Q: The target is an ImmA/IrrE family metallo-endopeptidase from Chloroflexota, possibly one domain of it: MPATLTKDEEKLITALAEQIIDNYDFHEPPVPIEQILKSPPPNLLGAIDISDLSLVFGIGEHHHEYRMAVARLLYREICRQESINGGNMPYSKEAAHLFAAALLIPQKWIARATRWPWVTLINISEKFQVPEYTMAARLAQLGRNVRGMD

The starting minibinder is: SEDDDDDELFRELFERARAEGNPMPDEYEAARARGDKDEIRFALLQLIVKYEDEFPGMSLAELAELIERVADN

Here is the predicted structure of the unmutated complex.
């Protein structure tokens, strides 16, 4: 059977990403994933010392995809720690991708970021520093449309 | 040495990706030839994401250290 997420799993995963963002005083995109890795939320990632990782230095053509990959590995680490502590967070490549998209494209910033009719997929993807295909899927999930989708 | 073992692991995984027709191994080799550390790190990261089951029980910190050792080697 292929691994697909139930609606409850989707809500759980997106709520986790939102809870993580809410632990910081971030006000606008892009989400600084390097800060999250260097100072993770204590109740969720308190057993990890990742403060000196150069993993967060993805500059150049692949910067946006690099950030997605790191966010997916962060979800893997959360699941790894939950398993040690007796938790049962669902893990699959689909779950990690959903988590990464929700973390790097917070719903609370999308309404403002899409408020103008001239916003394009390219522009908003650059603002959030995520791949265009990731932004397009996230906007569709949130029932939003911008110029250049599809 | 430990560095040789790490290199052999990634070499093996890149060969698996090549057998699947993935361009990632050629991109990695080109990045190493240019000394492009960012591209090297990206390729290693993408390989780990693709073959995560080959790194069971490794923490994010351990994966990051592995990437840095191989990229600096």
């Amino acid at each position: 059977m292929p691994a697909t997420l139930t609606k409850d799993e989707e809500k759980l995963i997106t709520a986790l990403a939102e809870q993580i963002i809410d632990n910081y005083d971030f006000h606008e995109p892009p989400v600084p994933i390097e800060q999250i890795l260097k100072s993770p939320p204590p109740n969720l990632l308190g057993a990890i010392d990742i403060s000196d990782l150069s993993l967060v230095f993805g500059i150049g053509e692949h910067h946006h995809e690099y950030r997605m990959a790191v966010a997916r590995l962060l979800y893997r680490e959360i699941c790894r720690q939950e398993s040690i502590n007796g938790g049962n967070m669902p893990y699959s490549k689909e779950a990690a991708h959903l988590f990464a998209a929700a973390l790097l494209i917070p719903q609370k910033w999308i309404a403002r970021a899409t408020r103008w009719p001239w916003v394009t997929l390219i522009n908003i993807s650059e603002k959030f520093q995520v791949p265009e295909y990731t932004m397009a899927a996230r906007l569709a999930q949130l029932g939003r449309n911008v110029r250049g989708m599809d | 040495s430990e560095d040789d073992d790490d290199d052999e692991l990634f070499r093996e995984l890149f060969e698996r990706a090549r057998a699947e027709g993935n361009p990632m191994p050629d991109e990695y080799e080109a990045a190493r030839a240019r000394g492009d550390k960012d591209e090297i790190r990206f390729a290693l990261l993408q390989l780990i994401v693709k073959y995560e089951d080959e790194f069971p029980g490794m923490s994010l910190a351990e994966l990051a250290e592995l990437i840095e050792r191989v990229a600096d080697n």

A: All structures and binding effects here are computed predictions, not measurements.

Q: In the first round, is the binder mutation S59V predicted to bind more tightly or more loosely than the start?

A: Far more loosely. Binder S59, in the loop before helix 4, rests against target R80. With valine, no reliable bound arrangement emerges, so perhaps this loop needs a small, unbranched residue. The start remains the baseline.

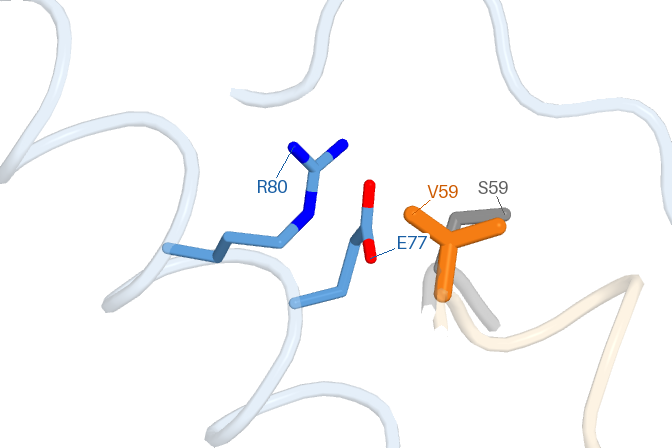
S59V near target E77 and R80, with the old side chain gray, the new one orange and target residues blue. The close-ups each come from a single predicted structure, whose polar contacts are dashed; the text goes by what most predictions agree on, which may be fewer bonds.

Q: Give me a call on D3E: keep, cut or indifferent?

A: Indifferent; predicted binding is about flat, and the baseline stays. Neither acid at this helix 1 position makes a lasting target contact.

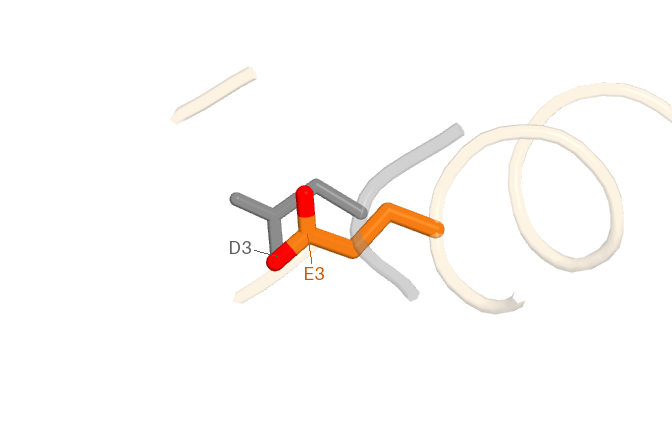
D3E, with no target residue close enough to draw.

Q: Rate D53E: helps, hurts or neutral?

A: It helps predicted binding and joins the baseline. Binder D53, in the loop after helix 3, has no stable partner, whereas glutamate forms a salt bridge with target K93. The extra methylene probably brings the charge within reach.

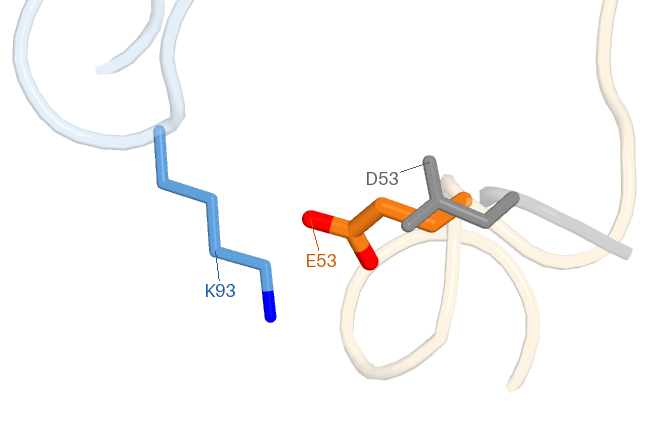
D53E with target K93.

Q: Does E68A retain less predicted affinity than the baseline?

A: Yes, less, so it is dropped. Binder E68 in helix 4 lies against target L55, while alanine only grazes target D52. The longer side chain probably supplies useful packing.

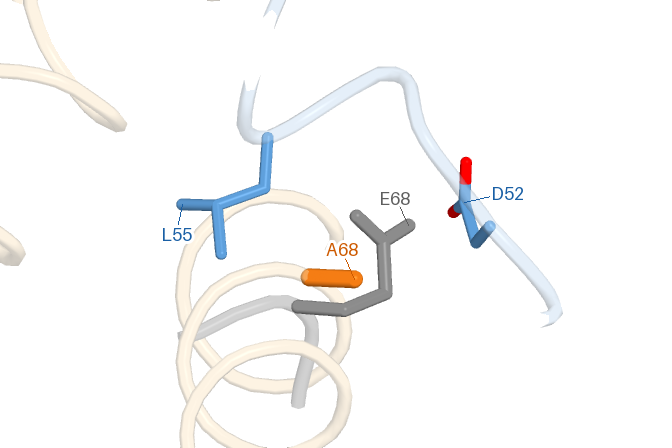
E68A with target D52 and L55.

Q: How does E52A alter the modelled interaction?

A: It diminishes it, so glutamate stays. In the binder's loop, E52 hydrogen-bonds to target Y91 and leans against both Y91 and K93. Alanine cannot make that side-chain bond and only brushes target R76 and Y91, which likely explains the loss.

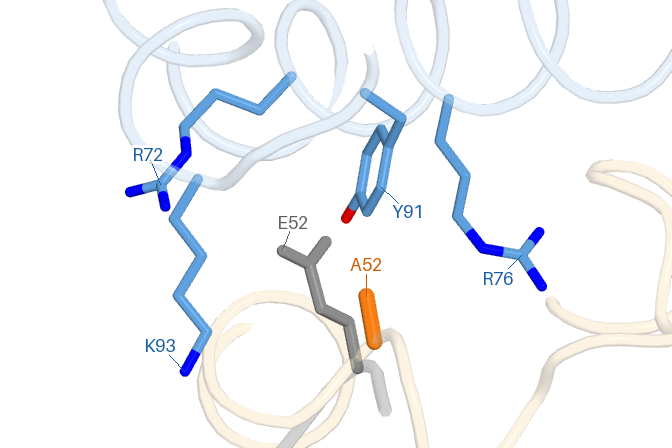
E52A with target R72, R76, Y91 and K93.

Q: Are F42V, L45M and P56Y together predicted to tighten or loosen binding?

A: They loosen it greatly, and none is kept. In binder helix 3, F42 covers target H62, E65 and Y66, while valine meets H63 and Y66. Methionine at 45 keeps target Y66 and trades A69 for F57 and L73. Tyrosine at loop position 56, like proline, hardly reaches target R76. Binder E39 also loses its hydrogen bond to target H62, but no single mutation can be blamed.

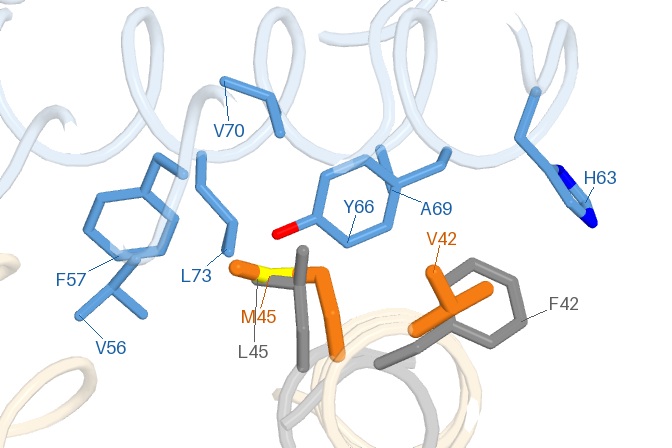
F42V and L45M with target residues including F57, H63, Y66 and L73.

Q: Keep, cut or indifferent on E53M?

A: Cut; predicted binding worsens sharply. Methionine lies along target Y91, S92 and K93 but gives up the salt bridge to K93. Neighboring binder E52 gains a bridge to target R72 and loses its hydrogen bond to Y91. Position 53 seems to need charge as well as length.

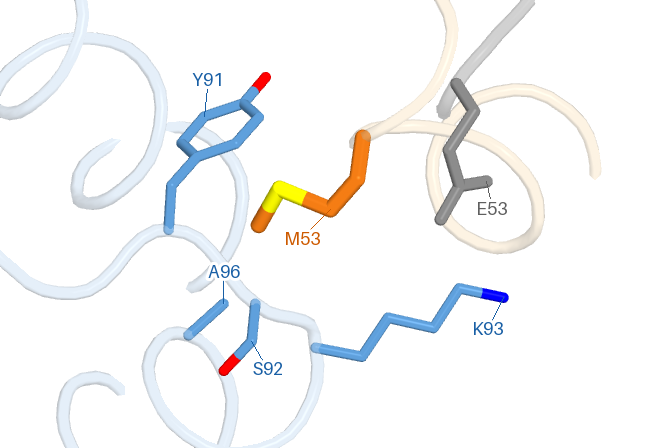
E53M with target Y91, S92, K93 and A96.

Q: Does G57Y help, hurt or do neither?

A: It hurts predicted binding badly and is discarded. Binder G57 skims target R76 and R80; tyrosine skims only R76, and binder S59 loses its contact with R80. Glycine may allow a loop shape that larger residues resist.

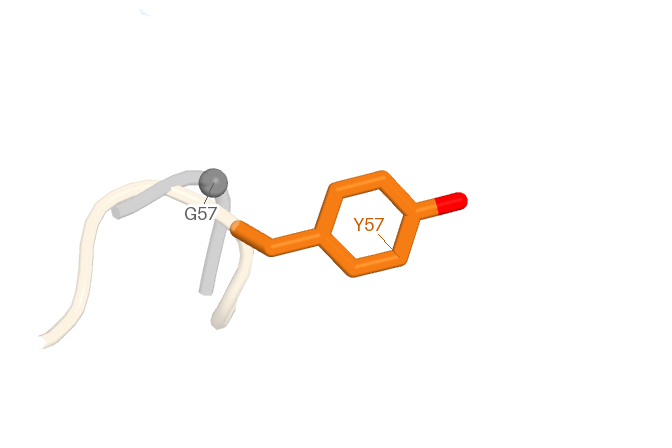
G57Y, with no target residue close enough to draw.

Q: Does V49D hold less predicted affinity than the baseline?

A: No, it holds more and becomes the baseline. Binder V49 in helix 3 sits against target A69, R72 and L73. Aspartate keeps A69 and L73 and makes a salt bridge with R72, the likely source of the gain. Nearby, binder F42 moves from target H62 to H63, and binder D38 and L45 pick up target I59 and F57, respectively.

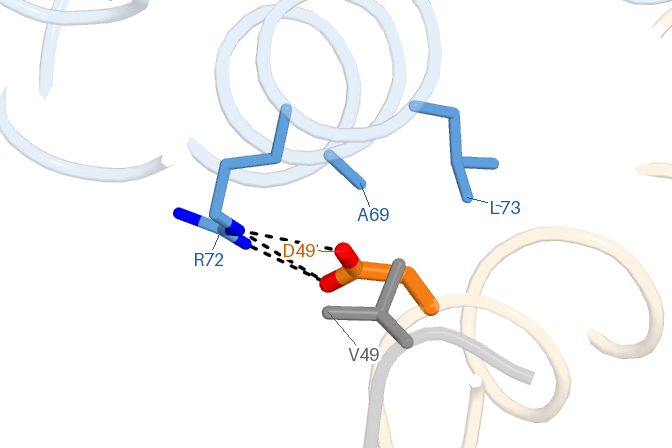
V49D with target A69, R72 and L73.

Q: What does M58L do to the modelled interaction?

A: It weakens it, so methionine stays. Either residue in this binder loop makes a backbone hydrogen bond to target R76, but with leucine the binder shifts. It loses contacts with target F57, I59 and H63, and binder E68 nears the like charge of target D52. Branching may disturb how the loop sits.

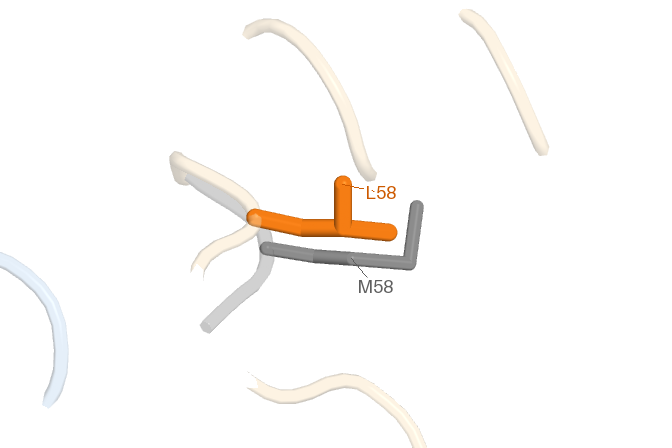
M58L, with no target residue close enough to draw.

Q: Is P56W expected to bind more tightly or more loosely?

A: Much more loosely, and it is not kept. Binder P56 has only a glancing contact with target R76. Tryptophan lies against target R76, R80 and Y91, with backbone hydrogen bonds to both arginines, yet binder helix 3 loses contacts with target F57, I59 and H63. Proline's rigidity may matter more than the added surface.

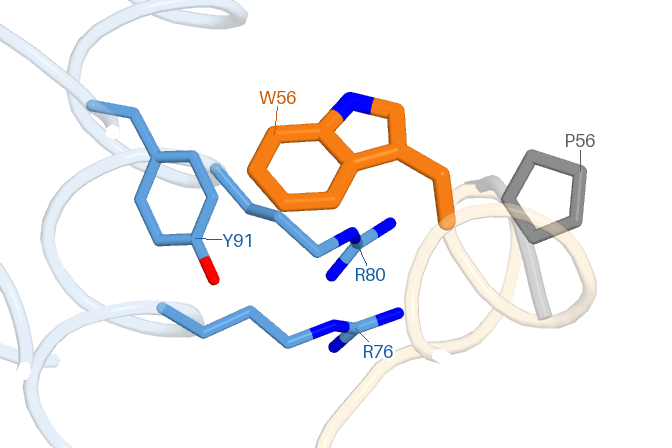
P56W with target R76, R80 and Y91.

Q: What is the call on R18K, F42Y and L45V together?

A: Indifferent; predicted binding is about level, so the baseline is unchanged. Binder position 18 in helix 1 has no persistent target contact either way. Tyrosine at 42 meets target H63 and Y66 as phenylalanine does. The shorter valine at 45 keeps target F57 and Y66 but loses L73, while binder A64 gains target V56.

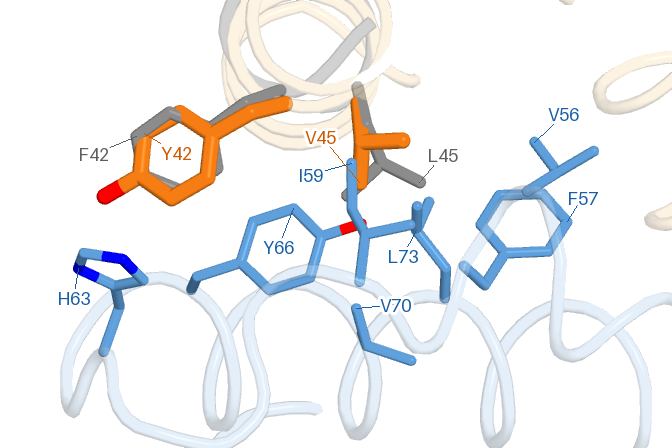
F42Y and L45V with target residues including F57, H63, Y66 and L73.

Q: How do K50L, P56W and L63I rate as a set?

A: They hurt predicted binding greatly and are dropped. Leucine at binder position 50 preserves the backbone hydrogen bond to target K93. Tryptophan again settles against target R76 and Y91, and isoleucine at 63 in helix 4 stays marginal, like the leucine it replaces. The binder shifts, and its L60 loses target F57. P56W is damaging alone, so the other two cannot be judged.

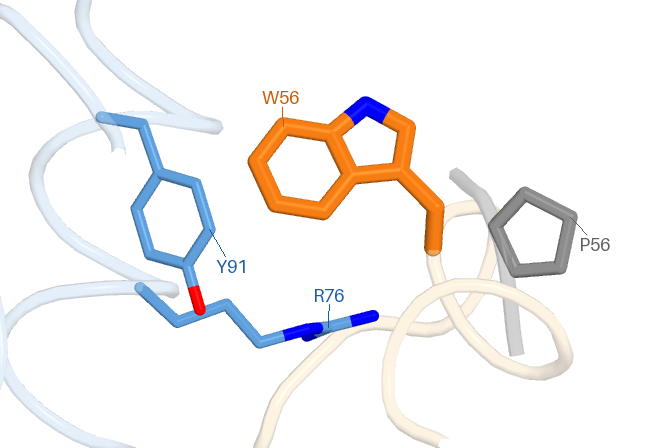
P56W with target R76 and Y91.

Q: Does F55Y retain less predicted affinity?

A: Yes, far less, so phenylalanine stays. This binder loop residue keeps its backbone hydrogen bond to target R76, but the binder shifts, moving helix 3 toward target H62 and out of its contacts with F57, I59 and H63. The contacts do not show why an added hydroxyl costs so much.

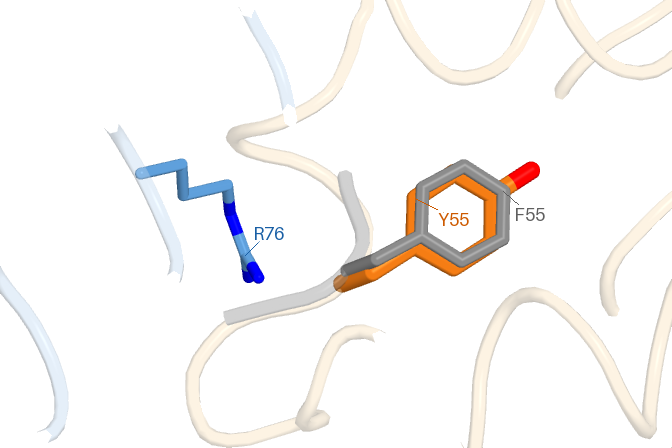
F55Y with target R76.

Q: How does I48L change the modelled interaction?

A: It diminishes it and is set aside. Binder I48 in helix 3 just grazes target L73, and leucine has no consistent target contact. So faint a contact hardly explains the drop.

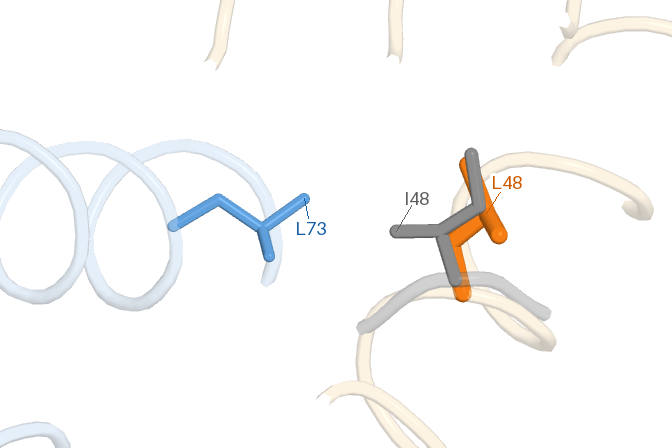
I48L with target L73.

Q: Do D4E, F42Y and L45V together give tighter or looser predicted binding?

A: Tighter, and all three enter the baseline. Binder position 4 in helix 1 has no stable partner before or after. Binder Y42 keeps target H63 and Y66, and binder V45 keeps F57 and Y66 while releasing L73. In helix 4, binder A64 trades target L53 for V56, and binder I67 gains target F57, which may help. The same pair at 42 and 45 is neutral alongside R18K, so no single mutation earns the credit.

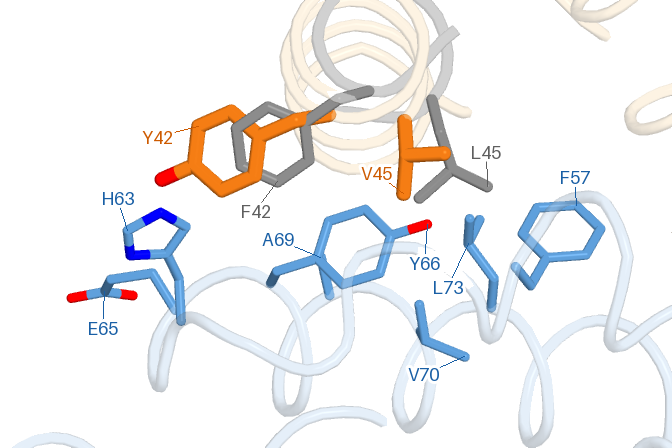
F42Y and L45V with target residues including F57, H63, Y66 and L73.

Q: Is I48F a keep, a cut or indifferent?

A: Cut; predicted binding worsens. Phenylalanine only skims target L73, as isoleucine does, so the contacts give no explanation. With leucine also worse, isoleucine's shape may suit the binder's own packing.

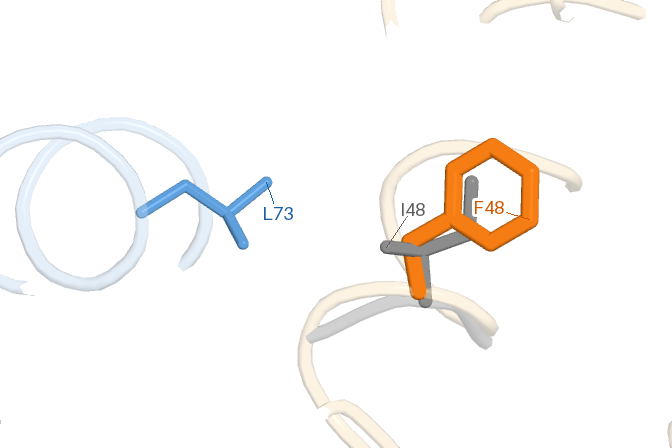
I48F with target L73.

Q: Rate R41M, K50F and S59T together.

A: They hurt predicted binding severely, and none is carried forward. Methionine at binder position 41 in helix 3 firms up arginine's faint contact with target V56, and threonine at 59 still meets target R80. However, phenylalanine at 50 loses the backbone hydrogen bond to target K93, and binder E53 loses its salt bridge there. Releasing K93 is a plausible cause, though the mutations cannot be separated.

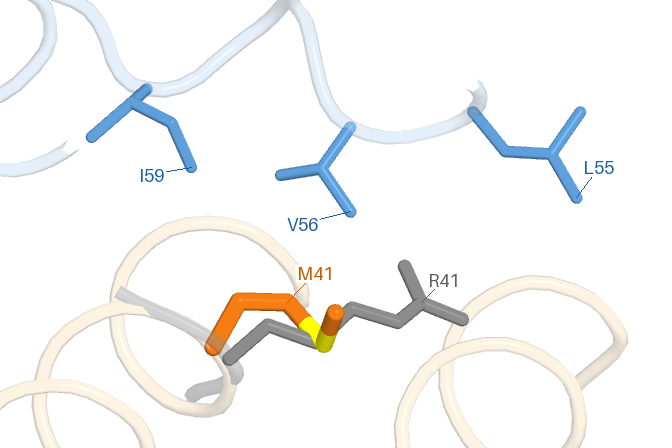
R41M with target L55, V56 and I59.

Q: Do E39R, R41F and D49Q together leave less predicted affinity?

A: Yes, far less, and the baseline stands. The variant has no dependable bound arrangement, so its contacts are unknown. In the baseline, binder E39 and R41 are peripheral, while binder D49 pairs with target R72. Neutral glutamine cannot form that salt bridge, which may contribute, but all three changes remain suspect.

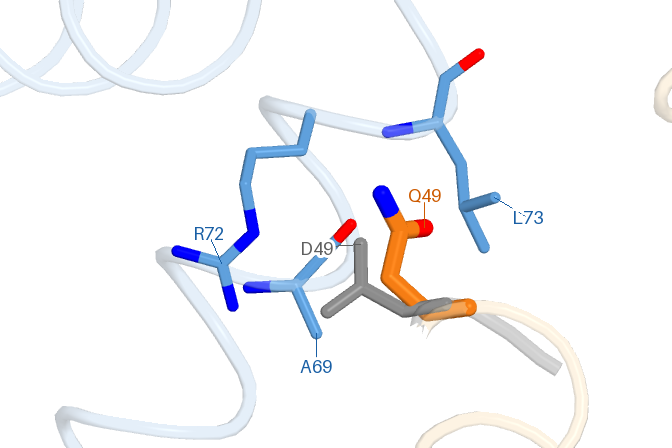
D49Q with target A69, R72 and L73, the variant overlaid on the earlier design's pose.

Q: Which design is best overall?

A: The one carrying D4E, F42Y, L45V, V49D and D53E. It is predicted to bind far better than the start, with a confidently modelled interface.

Its sequence is: SEDEDDDELFRELFERARAEGNPMPDEYEAARARGDKDEIRYALVQLIDKYEEEFPGMSLAELAELIERVADN

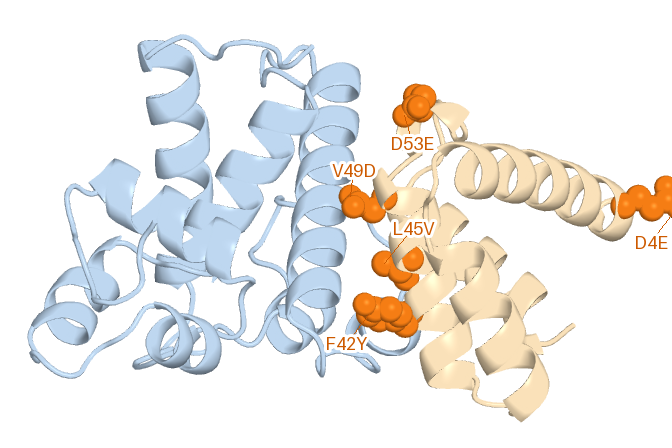
The final complex, with the target pale blue, the binder pale orange and side chains that differ from the start as orange spheres.

Q: What does this target want from a binder?

A: The predictions favor acids that reach its basic residues: binder D49 for target R72, binder E53 for target K93, and binder E52 for target R76, with a hydrogen bond to Y91.

They also favor nonpolar cover beside those charges. On helix 3, an aromatic at binder position 42 meets target H63 and Y66, and an aliphatic at 45 meets F57 and Y66. On helix 4, binder L60 contacts target L53, F57, L73 and E77, binder A64 and I67 cover target V56 and F57, and binder position 68 does better with glutamate than alanine.

The binder's loop is best left as F55, P56, G57, M58 and S59, which bonds to target R76 through its backbone and rests on R80. Binder I48 is also worth keeping, as is the backbone bond from binder K50 to target K93. The predictions argue against neutralizing the key acids, adding bulky aromatics at 56 or 57, and assuming that similar side chains are interchangeable in that loop.